Interviewer: What is the target, and where does the binder sit?

Designer: It is a DUF3558 family protein from Gordonia. A 67-residue minibinder lies against its strands and surrounding loops. All structures and binding effects here are computed, with nothing measured experimentally.

Interviewer: The target sequence is: MQRSRRGLGFAALVLCAITGCSNPTETRNSVPSSSAKPTLRQVDDAGVRLPFDTKFPDRWNQANNGTRYEPCTALLPTELARLGVDATSVRDAAGTNAQTLRGCEWAYRGTEVPARWFVSQFVGNSVGLEEDKRKKSSETYVWLPDVRISGRTAGVHYTASGRYCVTYVQSGRAAVNTMVSVSGRTPPPPSKICDRALAFTRATIGKMPL

The starting binder is: MKKTVDLTDLNVDPDYVLFHVENYLQNQGQYDALSSLELKFPDDKEPKRPTQDDLEKIFKRVEEALK

Folding the sequences together gives this model.
């Protein structure tokens, strides 16, 4: 009577499987990623360097990853100058690590007394313009008719203070908001503020992925 | 009824702060909580754009008020 050896093979396979599972889950949890000091990301998704050194490791995060568009790298200094924007005034729009909005802000060149003008462009994930309008339906917001730019829709609103105008362009799963603001005792008409917000939007919209 | 977010120690532009707080709350799924907050600003003639430190304080105080 020959004895079957298949039973010994099964026992050996079981022991190998247990030994193969001996790479404990806790060992995989000890991946040394936490002990490394990574170089802070200083470039957009296309490898273009930010015009400053950011100190925020989570400047790009799950709240603003709905588009690869980066406001800070969208325009050359000469293109900013054509809009009247002082390229050397650039600041990171991120004020804290993991801020939900990323982007940049600039001052306009030759800001006249008594008013100073600023433009900011922000990226944050958004489901759409109509949802943004629904959420911003209080008396704080004055929505203007949508503007068509290169076959795309730009939402436009100004604030009841009369000092801010904001455009909205959908890019992938994100909103690109362009905000122009003015300081001083007497603001210009909101239409003048919105003209600048739309000019900056027109100059950048071709870089925003659909 | 409203919960106060005291920003009177910061000389910051109210509209700039409001825009940041709105987008923060929207991204957290908490936009409706905005109506339960009252942001108090100083009576200042020359408010500035918030610094990075100012924004950190502001968001921290908003989170505290919403607890």
């Amino acid at each position: 009577m020959q004895r079957s050896r298949r039973g010994l093979g099964f026992a050996a396979l079981v022991l190998c499987a247990i030994t193969g599972c001996s790479n404990p889950t806790e060992t995989r949890n000890s991946v040394p990623s936490s002990s490394a000091k990574p170089t802070l990301r200083q470039v957009d998704d296309a490898g273009v360097r930010l015009p400053f050194d950011t100190k925020f490791p989570d400047r790009w995060n799950q709240a603003n990853n709905g588009t690869r568009y980066e406001p800070c790298t969208a325009l050359l200094p000469t293109e900013l100058a054509r809009l009247g924007v002082d390229a050397t005034s650039v600041r990171d729009a991120a004020g804290t690590n993991a801020q939900t909005l990323r982007g940049c802000e600039w001052a306009y060149r030759g800001t006249e007394v008594p008013a100073r003008w600023f433009v900011s462009q922000f990226v944050g994930n958004s489901v759409g313009l109509e949802e943004d309008k629904r959420k911003k339906s209080s008396e704080t917001y004055v929505w203007l008719p949508d503007v068509r730019i290169s076959g795309r829709t730009a939402g436009v609103h100004y604030t009841a203070s009369g000092r801010y105008c904001v455009t909205y362009v959908q890019s992938g799963r994100a909103a690109v908001n362009t905000m122009v603001s003015v300081s001083g005792r007497t603001p210009p008409p909101p239409s003048k503020i919105c003209d600048r917000a739309l000019a900056f939007t027109r100059a950048t919209i071709g870089k925003m992925p659909l | 009824m409203k919960k106060t977010v005291d920003l009177t120690d910061l000389n910051v532009d109210p509209d700039y702060v409001l825009f940041h707080v709105e987008n923060y709350l929207q991204n957290q799924g908490q936009y409706d909580a905005l109506s339960s907050l009252e942001l108090k600003f100083p009576d200042d003639k020359e408010p500035k754009r918030p610094t990075q430190d100012d924004l950190e304080k502001i968001f921290k105080r908003v989170e505290e008020a919403l607890k």

How do they meet?

Designer: The binder's first helix covers a hydrophobic patch formed by target Leu101, Phe122 and Met179. Nearby, target Glu105, Tyr141, Ser161 and Tyr164 offer polar contacts. The binder's other helices and loops also reach the site.

Interviewer: The first candidate changes the binder with Asp15→Leu, Glu22→Met and Leu55→Gln. What happens?

Designer: It is predicted to bind worse. In the first helix, Asp15 and Glu22 hydrogen-bond to target Ser161 and Tyr141 respectively, a job ill suited to hydrophobic replacements. Leu55, in the third helix, only grazes the target. No reliable pose emerges, and the start remains the best design so far.

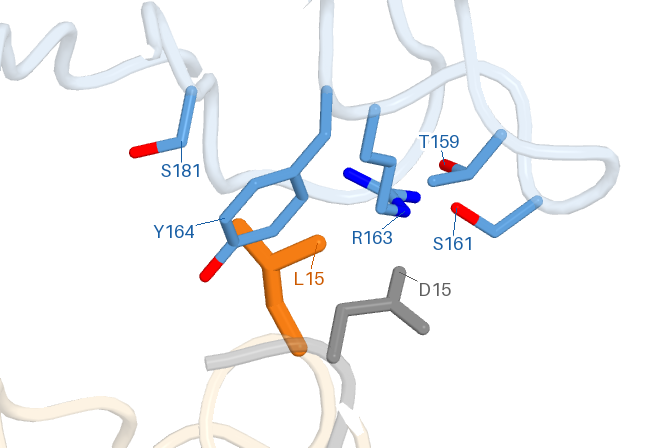
Asp15→Leu is overlaid on the earlier pose near target Ser161 and Tyr164, with the old side chain gray, the new orange and the target blue. Each close-up shows one of several predicted models, with close polar atoms joined by dashes; some don't hold up in repeat predictions, and the text doesn't count them.

Interviewer: What about Glu22→Ile, Tyr31→Arg and Arg49→Glu?

Designer: Predicted affinity is far lower. Binder Arg49, in a loop, forms a salt bridge with target Glu105, so reversing its charge could cause repulsion. The other swaps endanger hydrogen bonds from Glu22 to target Tyr141 and from second-helix Tyr31 to the target's Lys135 backbone. The new contacts are uncertain.

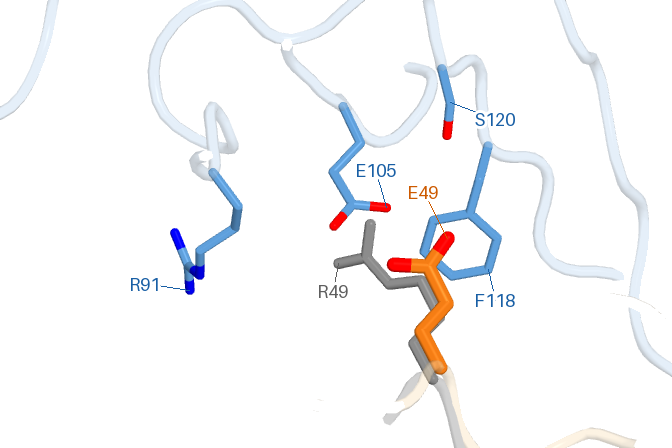
Arg49→Glu is overlaid on the earlier pose near target Glu105 and Phe118.

Interviewer: And Phe19→Asn, Asn27→Lys and Arg49→His?

Designer: That candidate is less likely to bind, by the model. In the first helix, Phe19 covers the hydrophobic patch and Asn27 rests against target Ala63 and Thr100. Small, polar asparagine probably replaces the ring poorly, but the pose is unresolved and any of these swaps could contribute.

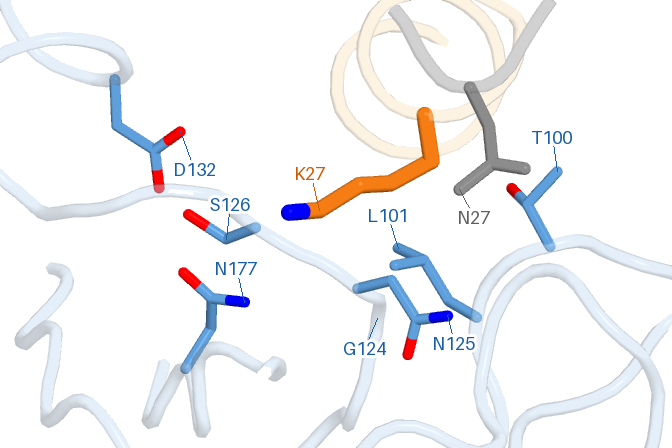
Asn27→Lys appears beside target Thr100, Leu101 and Asn125.

Interviewer: What does Tyr16→Arg do alone?

Designer: Predicted affinity is about the same. This first-helix position trades its hydrogen bond to target Glu105 for one to Ser181. The binder shifts, and its His20 bonds to Glu105 while its Asp13 and Asp15 lose their bonds to target Tyr164 and Ser161. Gains may offset losses.

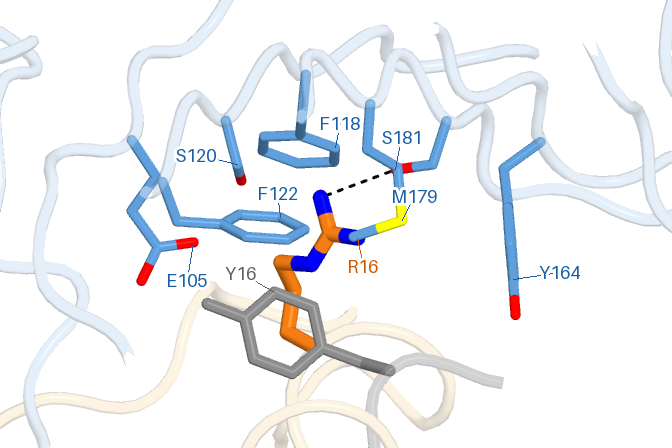
Tyr16→Arg is shown with target Glu105, Tyr164 and Ser181.

Interviewer: How about Tyr16→Phe, Asn23→His and Gln52→Ser?

Designer: It is predicted to bind about as well. Lacking the hydroxyl, Phe16 loses the bond to target Glu105 and leans on Met179. First-helix His23 touches target Leu101, as asparagine does. In the third helix, the shorter Ser52 keeps contact with target Gly95 but gives up Lys55 and Phe56.

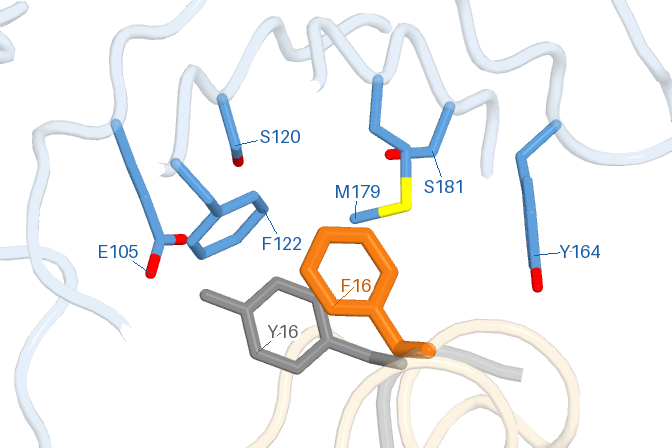
Tyr16→Phe sits among target Glu105, Phe122 and Met179.

Interviewer: What follows from Asp15→Leu, Asn27→Val and Gln52→Arg?

Designer: Together they are predicted to weaken binding. Leucine cannot reproduce Asp15's bond to target Ser161, valine changes the side chain facing target Thr100, and arginine brings positive charge where Gln52 bonds to target Lys55. Without a dependable pose, these are only possible causes.

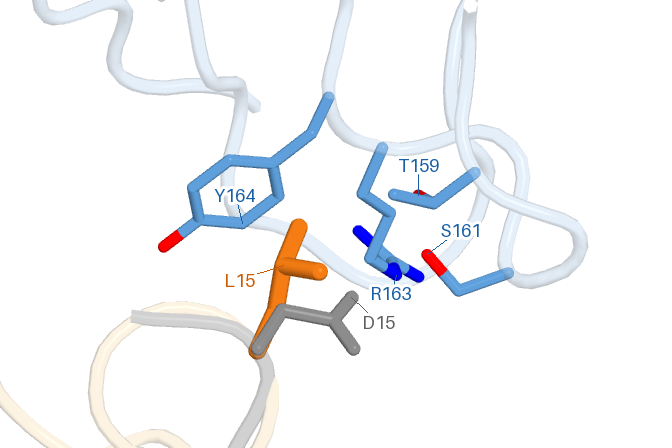
Asp15→Leu is placed on the earlier pose beside target Thr159 and Ser161.

Interviewer: And His20→Phe, Tyr24→Phe and Gln52→Ile?

Designer: Predicted affinity is lower. In the starting first helix, His20 meets target Phe122 and Tyr24 only brushes Thr100. Isoleucine cannot supply Gln52's bond to target Lys55, but the serine-bearing candidate tolerates that loss. With no clear new pose, the contacts leave this unexplained.

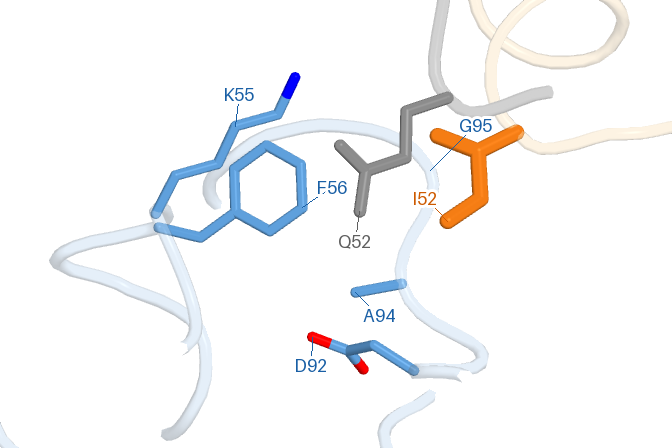
Gln52→Ile appears with target Lys55, Phe56 and Gly95.

Interviewer: What of Phe19→Tyr, Arg49→His and Phe59→Tyr?

Designer: Predicted binding is essentially unchanged. Tyr19 stays against target Phe122 and Met179, while His49 replaces the salt bridge to target Glu105 with a hydrogen bond. Third-helix Tyr59 keeps target Gln99 and adds Gly95 and Thr96. The binder moves, gaining a salt bridge from Glu56 to target Lys55 but losing hydrogen bonds from its Asp13 and Tyr31.

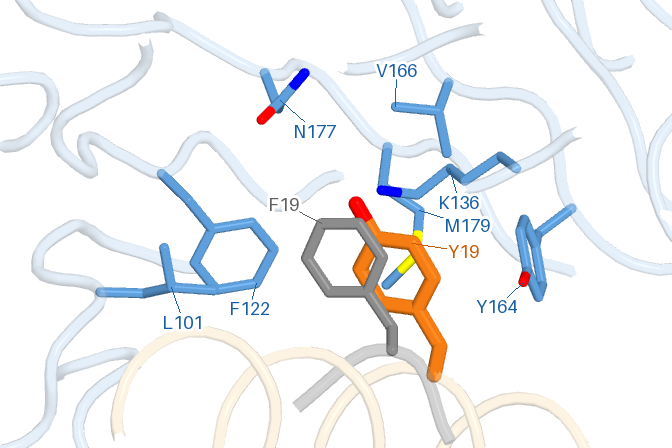
Phe19→Tyr is shown against target Phe122, Tyr164 and Val166.

Interviewer: And Phe19→Tyr by itself?

Designer: It is about as likely to bind, by the model. The ring keeps target Phe122 and Met179, leaves Leu101 and gains a hydrogen bond to Asn177. Either aromatic side chain seems to suit the patch.

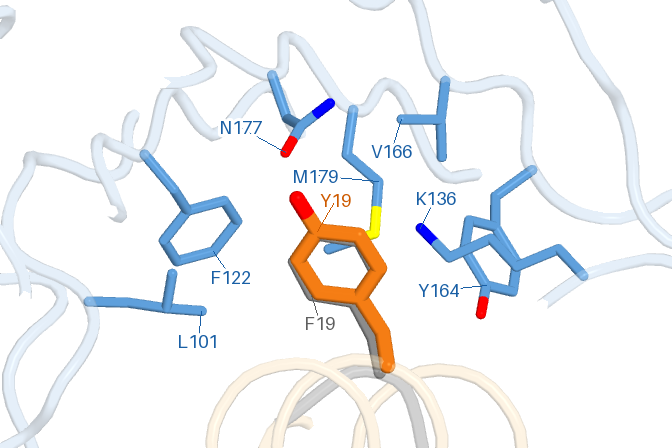
Phe19→Tyr lies near target Phe122, Asn177 and Met179.

Interviewer: How do His20→Leu, Lys48→Arg and Phe59→Ile fare?

Designer: Predicted affinity stays roughly level. Leu20 touches target Phe122 as histidine does, loop position 48 has no lasting contact either way, and Ile59 loses target Gln99. The binder shifts, bonding its Pro50 backbone to target Arg91. The start is still the best design so far.

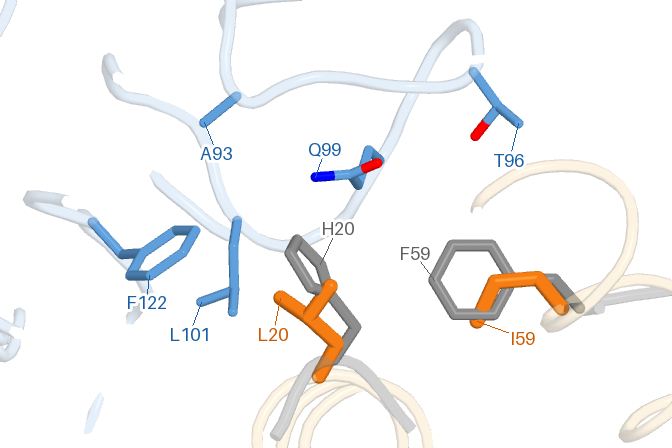
His20→Leu and Phe59→Ile are shown with target Gln99, Leu101 and Phe122.

Interviewer: What about Asn27→His, Arg49→His and Phe59→Glu?

Designer: These are predicted to diminish binding. The original residues meet target Thr100, Glu105 and Gln99 respectively, and the new arrangement is uncertain. His49 is tolerated in another combination, so the bulkier His27 or the charged Glu59 may be the problem, though neither is isolated.

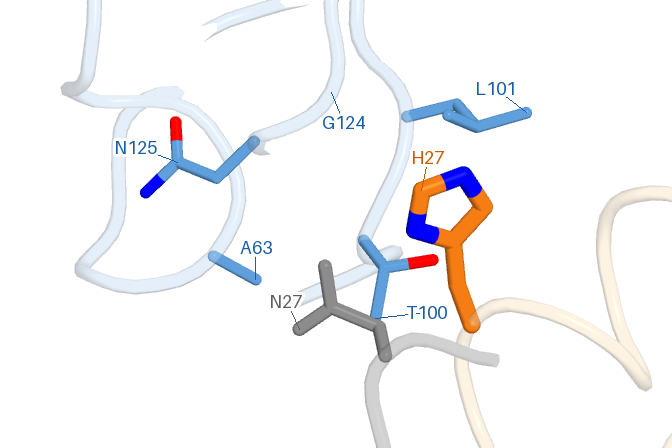
Asn27→His appears near target Ala63 and Thr100.

Interviewer: And Asp15→Ile alone?

Designer: It is predicted to bind worse. Aspartate bonds to target Ser161 and rests against Tyr164, whereas isoleucine's side chain cannot hydrogen-bond, and no convincing pose results. Together with both Leu15 candidates, this suggests the spot needs a polar partner.

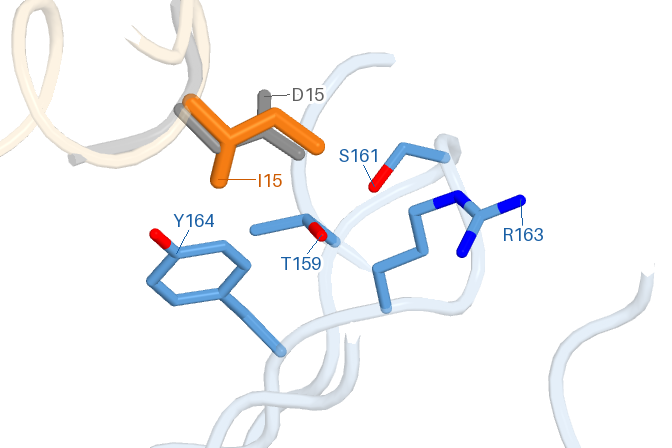
Asp15→Ile is overlaid on the earlier pose beside target Ser161 and Tyr164.

Interviewer: What does Tyr16→Glu do?

Designer: It makes the design less likely to bind, by the model. Tyrosine bonds to target Glu105, which glutamate would probably repel, although its placement is uncertain. That fits the tolerance for arginine and phenylalanine here.

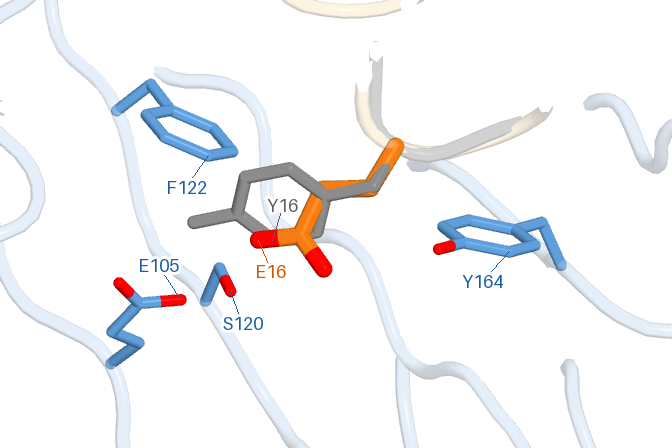
Tyr16→Glu is placed on the earlier pose near target Glu105 and Phe122.

Interviewer: And Asp13→Val, Tyr16→Lys and Asp53→His?

Designer: Predicted affinity is lower. Valine cannot mimic the polar side chain of loop residue Asp13, which bonds to target Tyr164, and lysine removes the ring resting on that same tyrosine. Third-helix Asp53 has no stable contact. No pose is reliable, and since the Arg16 candidate tolerates similar losses, the cause is unclear.

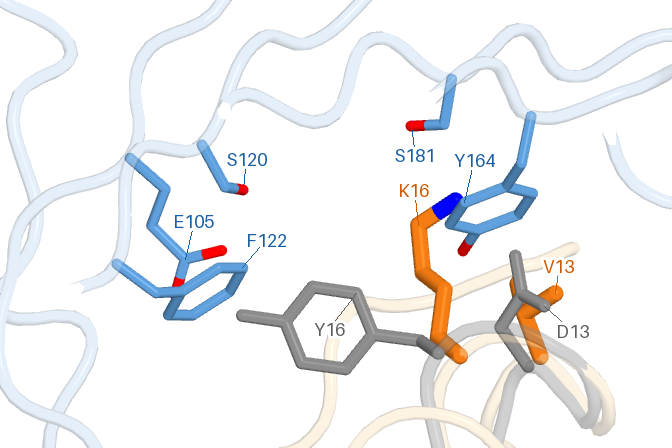
Tyr16→Lys and Asp13→Val are overlaid on the earlier pose near target Glu105 and Tyr164.

Interviewer: How about Asn23→His, Ala33→Lys and Gln52→Ser?

Designer: This is predicted to bind far better, and becomes the best design so far. His23 keeps target Leu101, Ser52 keeps Gly95 while dropping Lys55 and Phe56, and second-helix position 33 has no lasting contact before or after. Binder Tyr16 now meets target Phe122, and binder Arg49 meets target Arg91.

Those changes hardly explain so large a gain. The earlier His23 and Ser52 candidate has Phe16 and Ala33, so keeping Tyr16, adding Lys33 or both may matter.

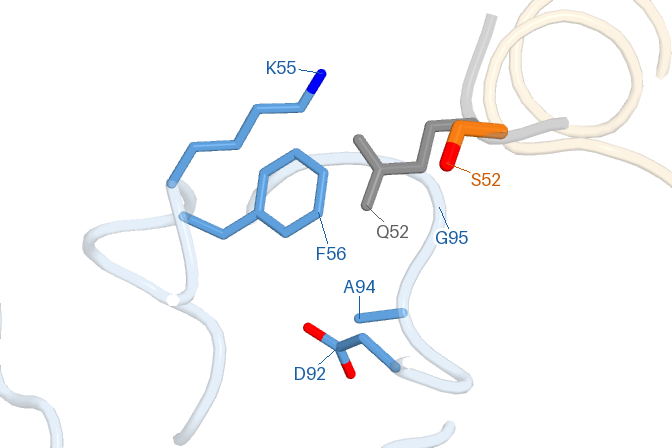
Gln52→Ser is shown with target Lys55, Phe56 and Gly95.

Interviewer: With those swaps carried forward, what does His20→Leu do?

Designer: It is predicted to strengthen binding, and is kept. In this background His20 touches target Leu101, whereas leucine also reaches Gln99 and Phe122, plausibly fitting the hydrophobic patch better. The binder shifts, and its His23 gains a hydrogen bond to target Thr100, while some packing against target Arg91, Gly95 and Thr96 disappears. Leu20 brings no gain in the earlier combination, so context seems to matter.

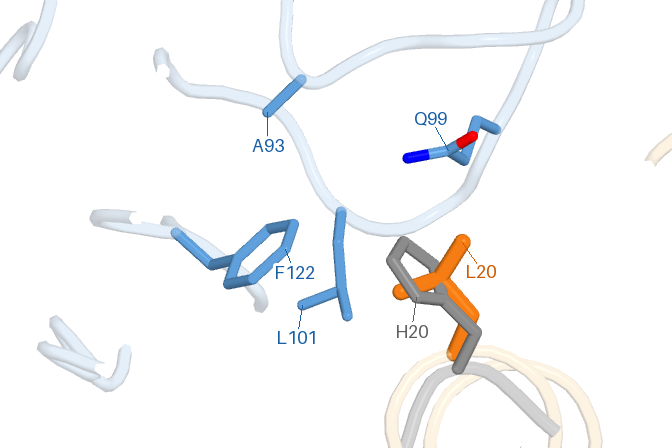
His20→Leu sits beside target Gln99, Leu101 and Phe122.

Interviewer: Which design is best overall?

Designer: The one carrying His20→Leu, Asn23→His, Ala33→Lys and Gln52→Ser. Its predicted affinity is far higher than the start's, and its interface is confidently modelled.

Its sequence is: MKKTVDLTDLNVDPDYVLFLVEHYLQNQGQYDKLSSLELKFPDDKEPKRPTSDDLEKIFKRVEEALK

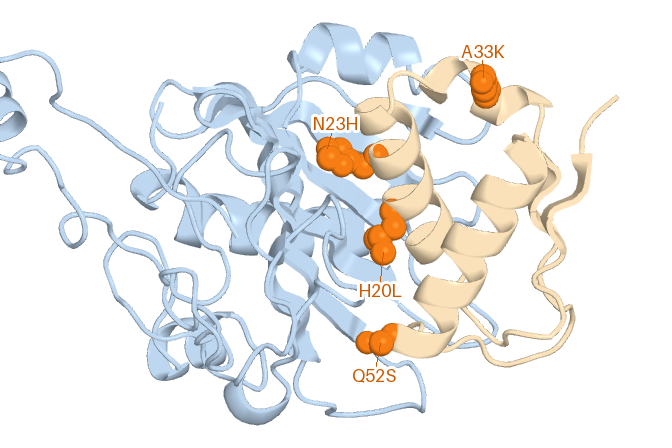
The final complex shows the target in pale blue and the binder in pale orange, with changed side chains as orange spheres.

Interviewer: What does this target want from a binder?

Designer: The predictions favor a first helix with an aromatic ring at 19 and leucine at 20, covering the patch around target Leu101 and Phe122. Polar partners surround it: binder Asp15 for target Thr159 and Ser161, Glu22 for Lys136 and Tyr141, and His23 for Thr100 and the Asn125 backbone. Target Glu105 takes a hydrogen bond from binder Tyr16 and a salt bridge from Arg49. At binder position 52, a small serine suffices to reach the target's Gly95 backbone.

The predictions most directly disfavor a hydrophobic side chain at binder position 15 and an acid at 16. From combined swaps only, they also caution against an acid at 49, hydrophobic residues at 22 and losing the ring at 19.